Target, a DUF5946 family protein from Actinomycetes (possibly one domain of it): MSECADCHAVGRFGSCEDLFHVLLALDHQRLAPWGPHHGVNVACYYLQHPSTAPKNTDDGQWAMIEAYGTGGLEAVNQIQSRRVAENRHGLFKPHDAMPAPARIHPPSFTIEDLSVDGSFPAEGYERRMNRWVSSVISERLGPV
Starting binder, a three-helix minibinder of 64 residues: QIPISEEELRDFVRFLLGEEYYNLIFNRDEDDEEDDEEIEELIEELLEHARRTQQKFLEALARQ

The binder's three helices lie against a mostly helical face of the target. At its center are target residues His21, Leu24, Ala25 and His28, on one helix. In the starting design, binder Phe15 (helix 1) and Phe57 (helix 3) both sit on this patch, and Phe15 also makes a backbone hydrogen bond to target His38. Beside the patch, binder Lys56 pairs with target Glu17. Further along helix 3, binder His49 meets target Tyr46 and Pro54, and Leu46 and Glu45 reach the loop around Pro54 and Lys55. Binder helix 2 covers target Thr57 and Asn87, and the loop after it brings Glu34 to target Lys93. Nobody has measured any of this: the structures and the effects below are both the output of a structure prediction model.

The first mutant carries Asp32 to Ser, in the loop between helices 2 and 3, and is computed to be neutral. Asp32 only grazes target Lys93, and Ser32 has no lasting contact with the target. Nearby, binder Leu42 picks up contact with target Pro94. A likely reason for the flat result is that the acid has little contact to lose. The starting design remains the best design so far.

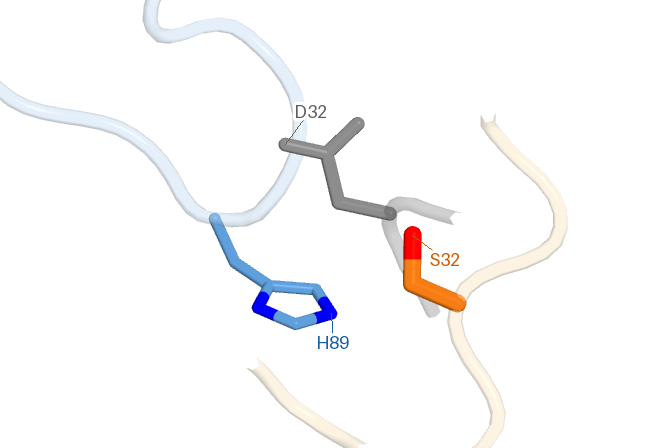
Asp32 to Ser, with the old binder laid onto the new pose: old side chain gray, new one orange, target His89 blue. In every panel, a dashed line is a polar contact in that particular model; the discussion ignores those that don't recur across predictions.

Glu20 to Pro, near the start of helix 2, leaves predicted binding about where it was. Glu20 brushes target Gln80 and Val84; Pro20 rests against Arg83 and Val84 instead. Proline is usually tolerated in the first turn of a helix, which may be why the swap costs nothing here. The edit is not carried forward.

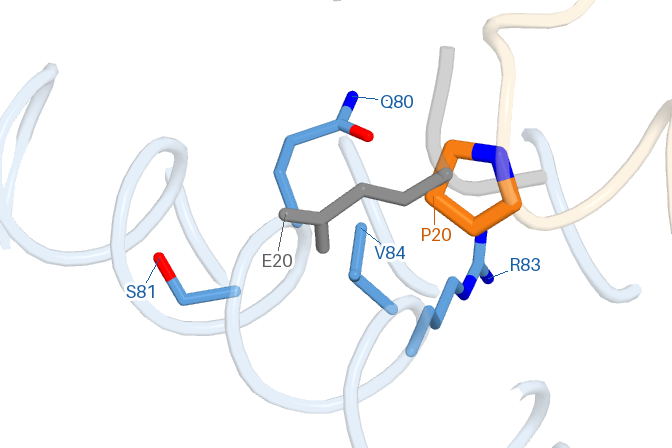
Glu20 to Pro, beside target residues Gln80, Ser81, Arg83 and Val84.

The next mutant combines Glu20 to Ser (helix 2) with His49 to Leu and Lys56 to Ser (both helix 3), and it is disfavored by the calculation. In the best design so far, His49 hydrogen-bonds to target Tyr46 and leans on Pro54, while Lys56 pairs with Glu17 and covers His21. The model does not settle on a placement for the mutant, so its new contacts cannot be read. Losing the positive charge opposite Glu17 may contribute, but the three edits cannot be separated. The starting design stays.

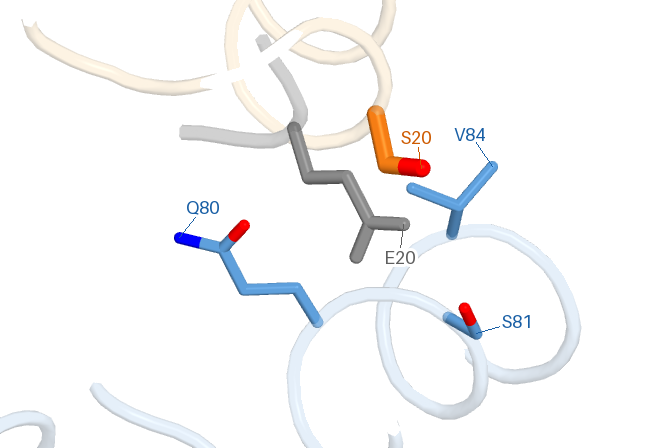
Glu20 to Ser, from the triple mutant, near target residues Gln80, Ser81 and Val84.

Glu34 to Asp, in the loop before helix 3, is expected to leave affinity unchanged. Glu34 forms a salt bridge with target Lys93, and Asp34 makes no steady contact. The shorter side chain keeps the charge but probably falls short of the lysine. Since the ranking hardly moves, this salt bridge seems to add little. The edit is dropped.

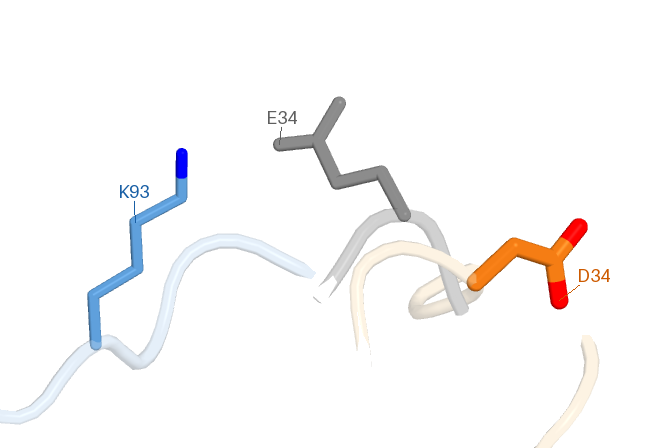
Glu34 to Asp, near target Lys93.

Asp29 to Asn, just after helix 2, is computed to make no real difference. Asp29 has no lasting partner on the target, and Asn29 merely grazes Asn87. Other contacts shift: binder Tyr21 reaches Phe92, Leu61 reaches His28, and the Gln64 side chain hydrogen-bonds to the backbone of Ala25, while Phe57 loses its contact with Ala25. These gains and losses may simply offset each other. The starting design is still the best design so far.

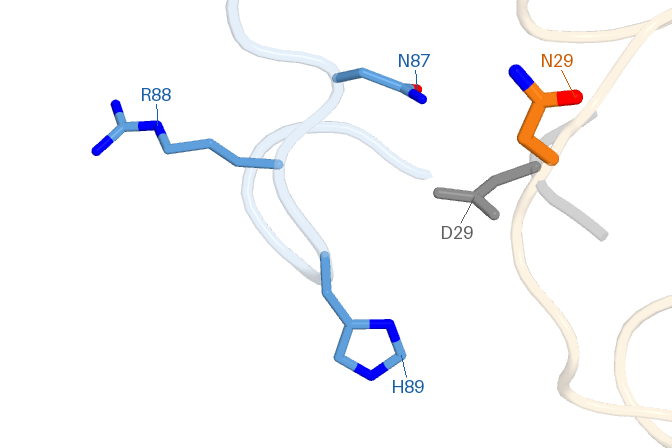
Asp29 to Asn, near target residues Asn87, Arg88 and His89.

Another triple mutant has Phe15 to Met and Leu16 to Phe on helix 1, plus Glu20 to Asp on helix 2. It ranks far worse. Phe15 normally lies against target Leu24, Asp27, His28 and His38, with Leu16 next to it on Leu24. With all three edits, the model finds no placement it trusts. Changing the size and shape of two neighboring core residues may spoil the fit, though no single edit can be blamed. None is kept.

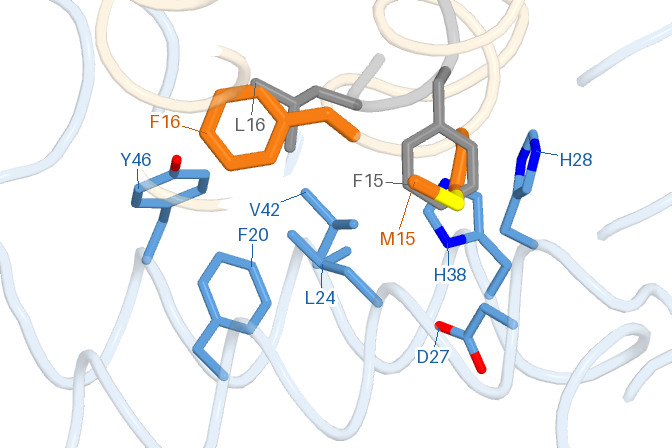
Phe15 to Met and Leu16 to Phe, against target residues Phe20, Leu24, Asp27, His28, His38, Val42 and Tyr46.

Phe57 to Met, in the middle of the helix 3 contact, is predicted to boost binding by a large margin. Met57 touches the same three target residues as Phe57 did: Leu24, Ala25 and His28. Around it, binder Leu17 gains Thr57, Glu19 gains Val84 and Ala60 gains Val22, but Lys56 lets go of Glu17 and Gln64 loses its hydrogen bond to Gln29. These contacts do not account for so large a gain. The mutant becomes the best design so far, with Met57 carried forward.

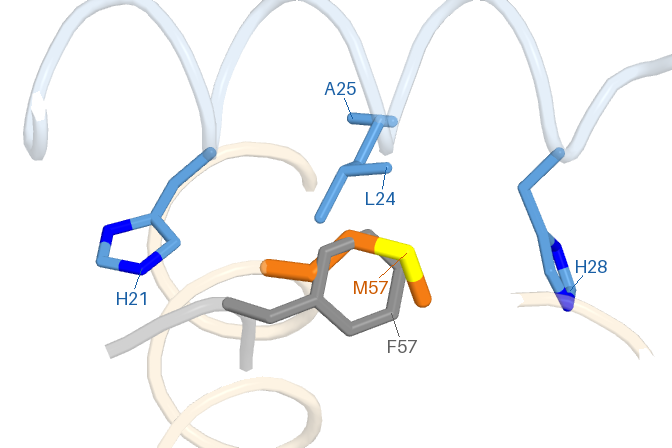
Phe57 to Met, on target residues His21, Leu24, Ala25 and His28.

Asn23 to Asp, on the target-facing side of helix 2, is favored by the calculation. Asn23 only skims target Asn87. Asp23 forms a salt bridge with Arg88. A negative charge facing an arginine is a natural match, and that is the probable source of the gain. Asp23 joins Met57 in the best design so far.

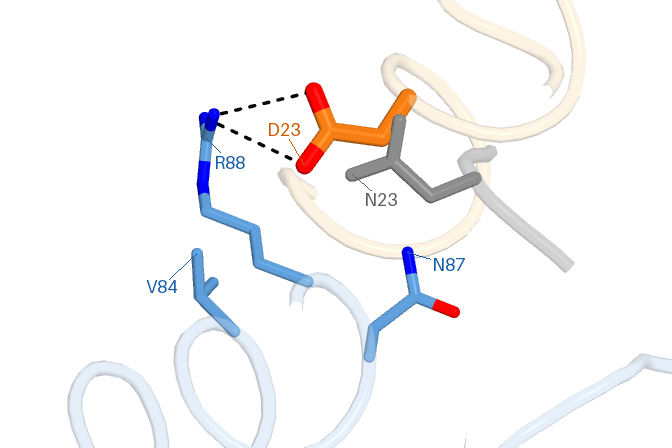
Asn23 to Asp, near target residues Val84, Asn87 and Arg88.

Arg28 to Phe, in the loop after helix 2, ranks about level with the best design so far. Neither side chain keeps a steady contact with the target. Binder Asp35 does gain a salt bridge with Lys93 and contact with His95, yet the prediction does not improve. The position probably lies too far from the target to matter much. Arg28 is retained.

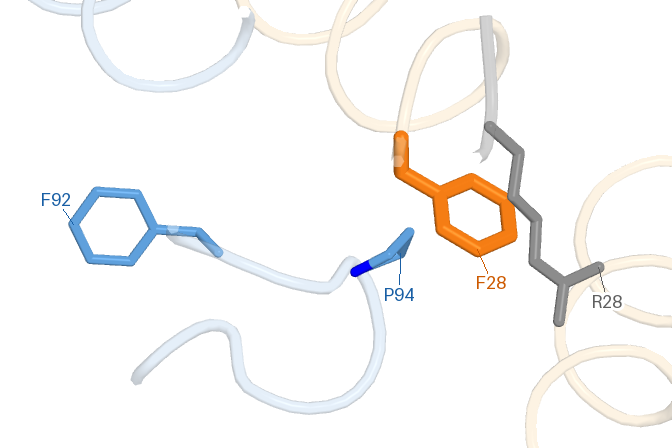
Arg28 to Phe, with the old binder laid onto the new pose, near target residues Phe92 and Pro94.

The next mutant makes three edits on helix 3: Leu42 to Trp, His49 to Phe, and Met57 back to Phe. Together they are expected to enhance affinity. Leu42 touches target Lys55 and Pro94; Trp42 covers Asn56, Phe92 and Pro94, and its side chain hydrogen-bonds to the backbone of Lys55. Phe49 gives up the hydrogen bond His49 made to Tyr46 but keeps Tyr46 and Pro54 and adds Ala53. Phe57 holds Leu24 and Ala25 and trades His28 for His21. Elsewhere, the Tyr21 side chain gains a hydrogen bond to the backbone of Thr57, while Glu19, Lys56 and Leu61 each lose a packing contact. Broader aromatic surface against a partly greasy face may explain the gain, but the edits are not separated. All three are carried forward, alongside Asp23.

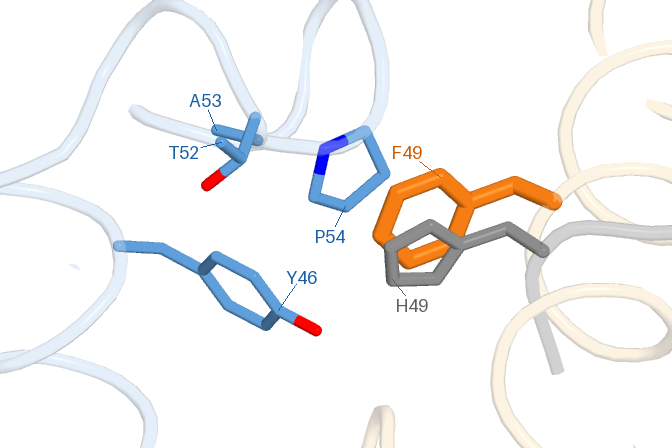
His49 to Phe, from the triple mutant, against target residues Tyr46, Thr52, Ala53 and Pro54.

Arg28 to Phe is tried again, now in the new background, and is again computed to be neutral. As before, neither residue holds on to the target. Binder Leu24 loses its contact with Asn87, with no visible effect on the ranking. A side chain with no partner has little to offer, whatever its chemistry. The best design so far keeps Arg28.

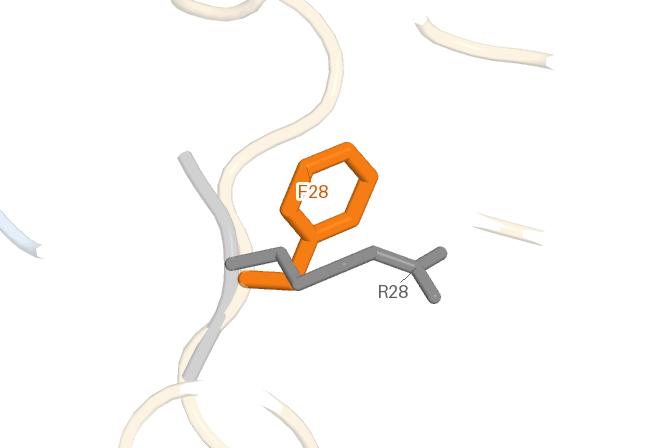
Arg28 to Phe in the later background, with no target residue close enough to be drawn.

Lys56 to Leu, on helix 3, is predicted to diminish binding severely. In the best design so far, Lys56 forms a salt bridge with target Glu17. With Leu56, the model reaches no reliable placement, so there are no new contacts to compare. A neutral, greasy side chain cannot answer the glutamate's charge, which is a plausible part of the loss. Lys56 stays.

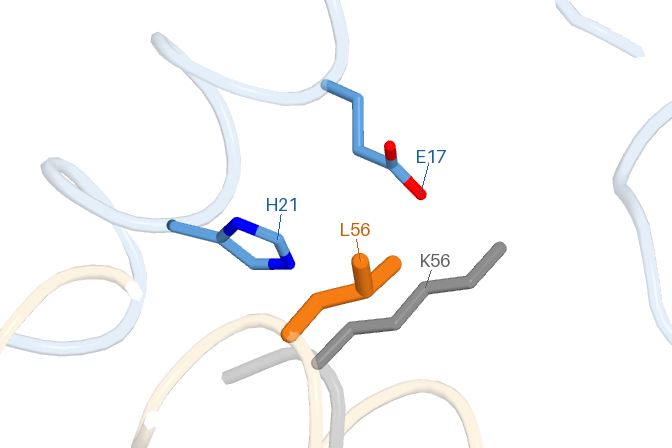
Lys56 to Leu, with the mutant laid onto the earlier design's pose, near target residues Glu17 and His21.

Phe49 to Leu, also on helix 3, is strongly disfavored by the calculation. Phe49 spans target Tyr46, Ala53 and Pro54, whereas Leu49 keeps only Pro54. Other contacts are rearranged: Asp23 loses its salt bridge with Arg88, Leu24 loses Asn87 and Tyr21 loses its hydrogen bond to Thr57, while Glu20 and Tyr21 gain Phe92 and Asp32 pairs with Lys93. The smaller, non-aromatic side chain probably fills this spot poorly. Phe49 is retained.

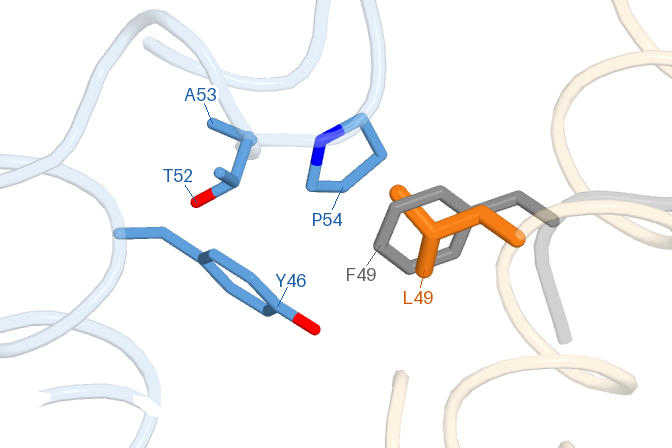
Phe49 to Leu, against target residues Tyr46, Thr52, Ala53 and Pro54.

Thr53 to Asn, one turn further along helix 3, ranks worse. Thr53 only skims target Tyr46, while Asn53 makes a hydrogen bond to His21. Lys56 also gains contact with Glu17 and His21. Phe57 exchanges His21 for His28, and Tyr21 loses its hydrogen bond to the backbone of Thr57. The contacts do not explain why the mutant fares worse; an added hydrogen bond is evidently no guarantee. Thr53 stays.

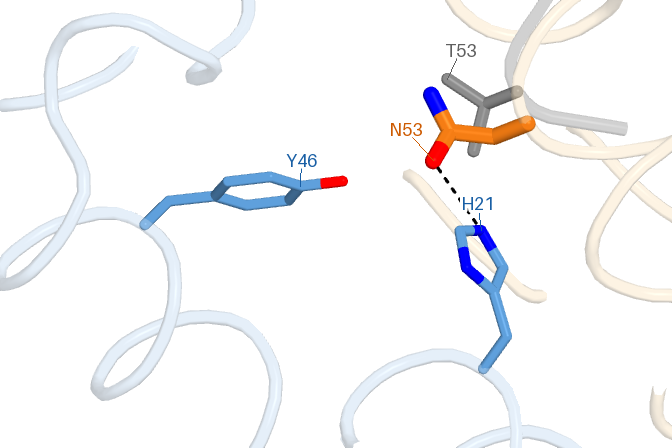
Thr53 to Asn, near target residues His21 and Tyr46.

Tyr21 to Leu, on helix 2, is computed to be neither favorable nor unfavorable. The Tyr21 side chain hydrogen-bonds to the backbone of target Thr57 and Gly60 and lies against Thr57. Leu21 cannot make those hydrogen bonds and only grazes Thr57. The flat result suggests that these contacts contribute little in the model. The edit is not adopted.

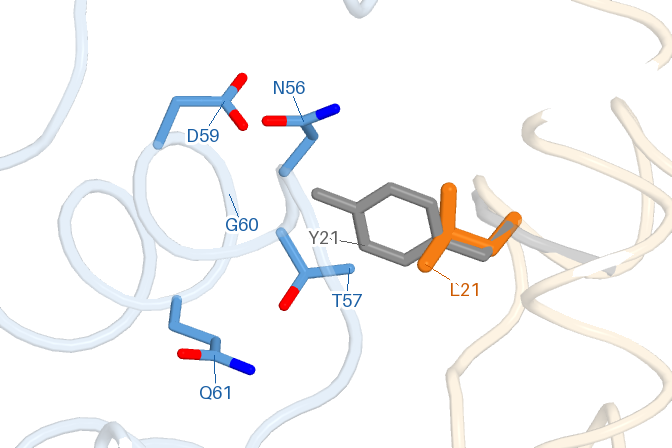
Tyr21 to Leu, near target residues Asn56, Thr57, Asp59, Gly60 and Gln61.

Glu19 to Pro, at the start of helix 2, brings no clear change in expected affinity. Glu19 touches Val84 lightly; Pro19 sits against Gln80 and Val84. Tyr21 loses its hydrogen bond to the backbone of Thr57. As a residue that suits the first turn of a helix, proline probably does little harm here. Glu19 remains.

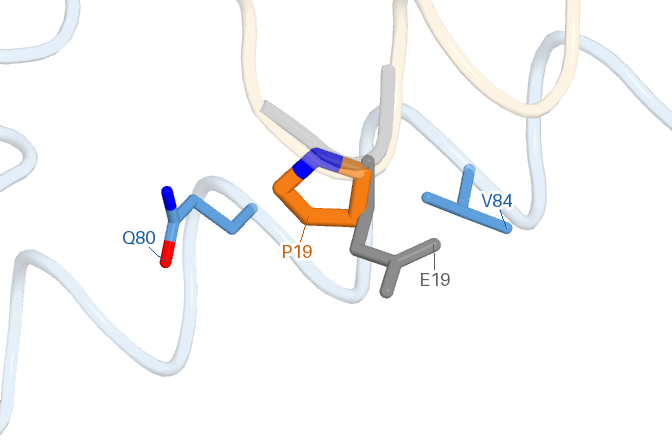
Glu19 to Pro, near target residues Gln80 and Val84.

Asp32 to Ser is also tried in the improved background, and it ranks level with the best design so far. Neither Asp32 nor Ser32 has a steady partner on the target. With no contact at stake, a neutral outcome is unsurprising. Asp32 is kept.

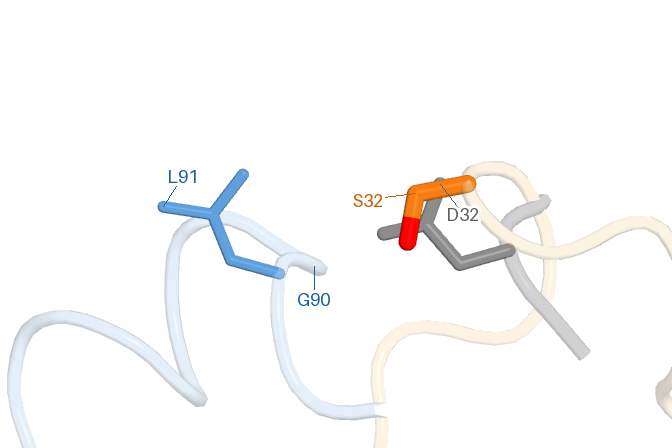
Asp32 to Ser in the later background, near target residues Gly90 and Leu91.

The best design overall is therefore the one with Asp23, Trp42 and Phe49. Position 57 has gone from Phe to Met and back to Phe, so it matches the start. The design is predicted to bind far better than the starting binder, and the model is confident in its interface.

Final binder: QIPISEEELRDFVRFLLGEEYYDLIFNRDEDDEEDDEEIEEWIEELLEFARRTQQKFLEALARQ

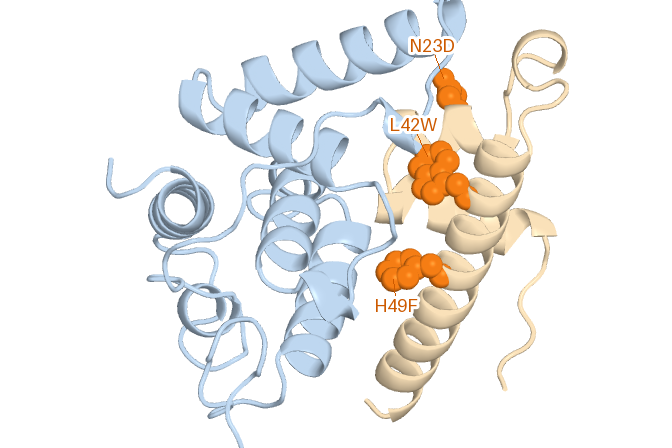
The whole final complex, target pale blue and binder pale orange, with the side chains that differ from the start as orange spheres.

What this target wants, as far as the predictions go, is a greasy center with well-placed charges around it. The center is target His21, Leu24, Ala25 and His28. Binder Phe15 and Leu16 cover it from helix 1, and altering both, along with Glu20, is predicted to be very costly, though the blame cannot be divided. Position 57 needs a large hydrophobic side chain: Met and Phe each appear in a favored design, so neither is clearly superior.

At position 49, facing Tyr46, Ala53 and Pro54, the predictions favor Phe over Leu by a wide margin. Whether Phe also beats the original His is untested on its own. Trp42 suits the surface formed by Asn56, Phe92 and Pro94, but its support comes from a combined mutant.

Two charges stand out. Asp23 opposite target Arg88 is favored as a single edit. Lys56 opposite Glu17 should stay positive: Leu is strongly disfavored, and Ser appears in a losing combination. Even so, the salt bridge itself is not indispensable, since the Met57 mutant improves without it.

Elsewhere there is more freedom. Positions 19 and 20 each accept Pro, position 21 accepts Leu, and edits at 28, 29, 32 and 34 change little. Contacts with target Lys93 come and go without moving the ranking. The predictions advise against shrinking the aromatic at 49, removing the charge at 56, disturbing the helix 1 core, or replacing Thr53 with Asn just to gain a hydrogen bond.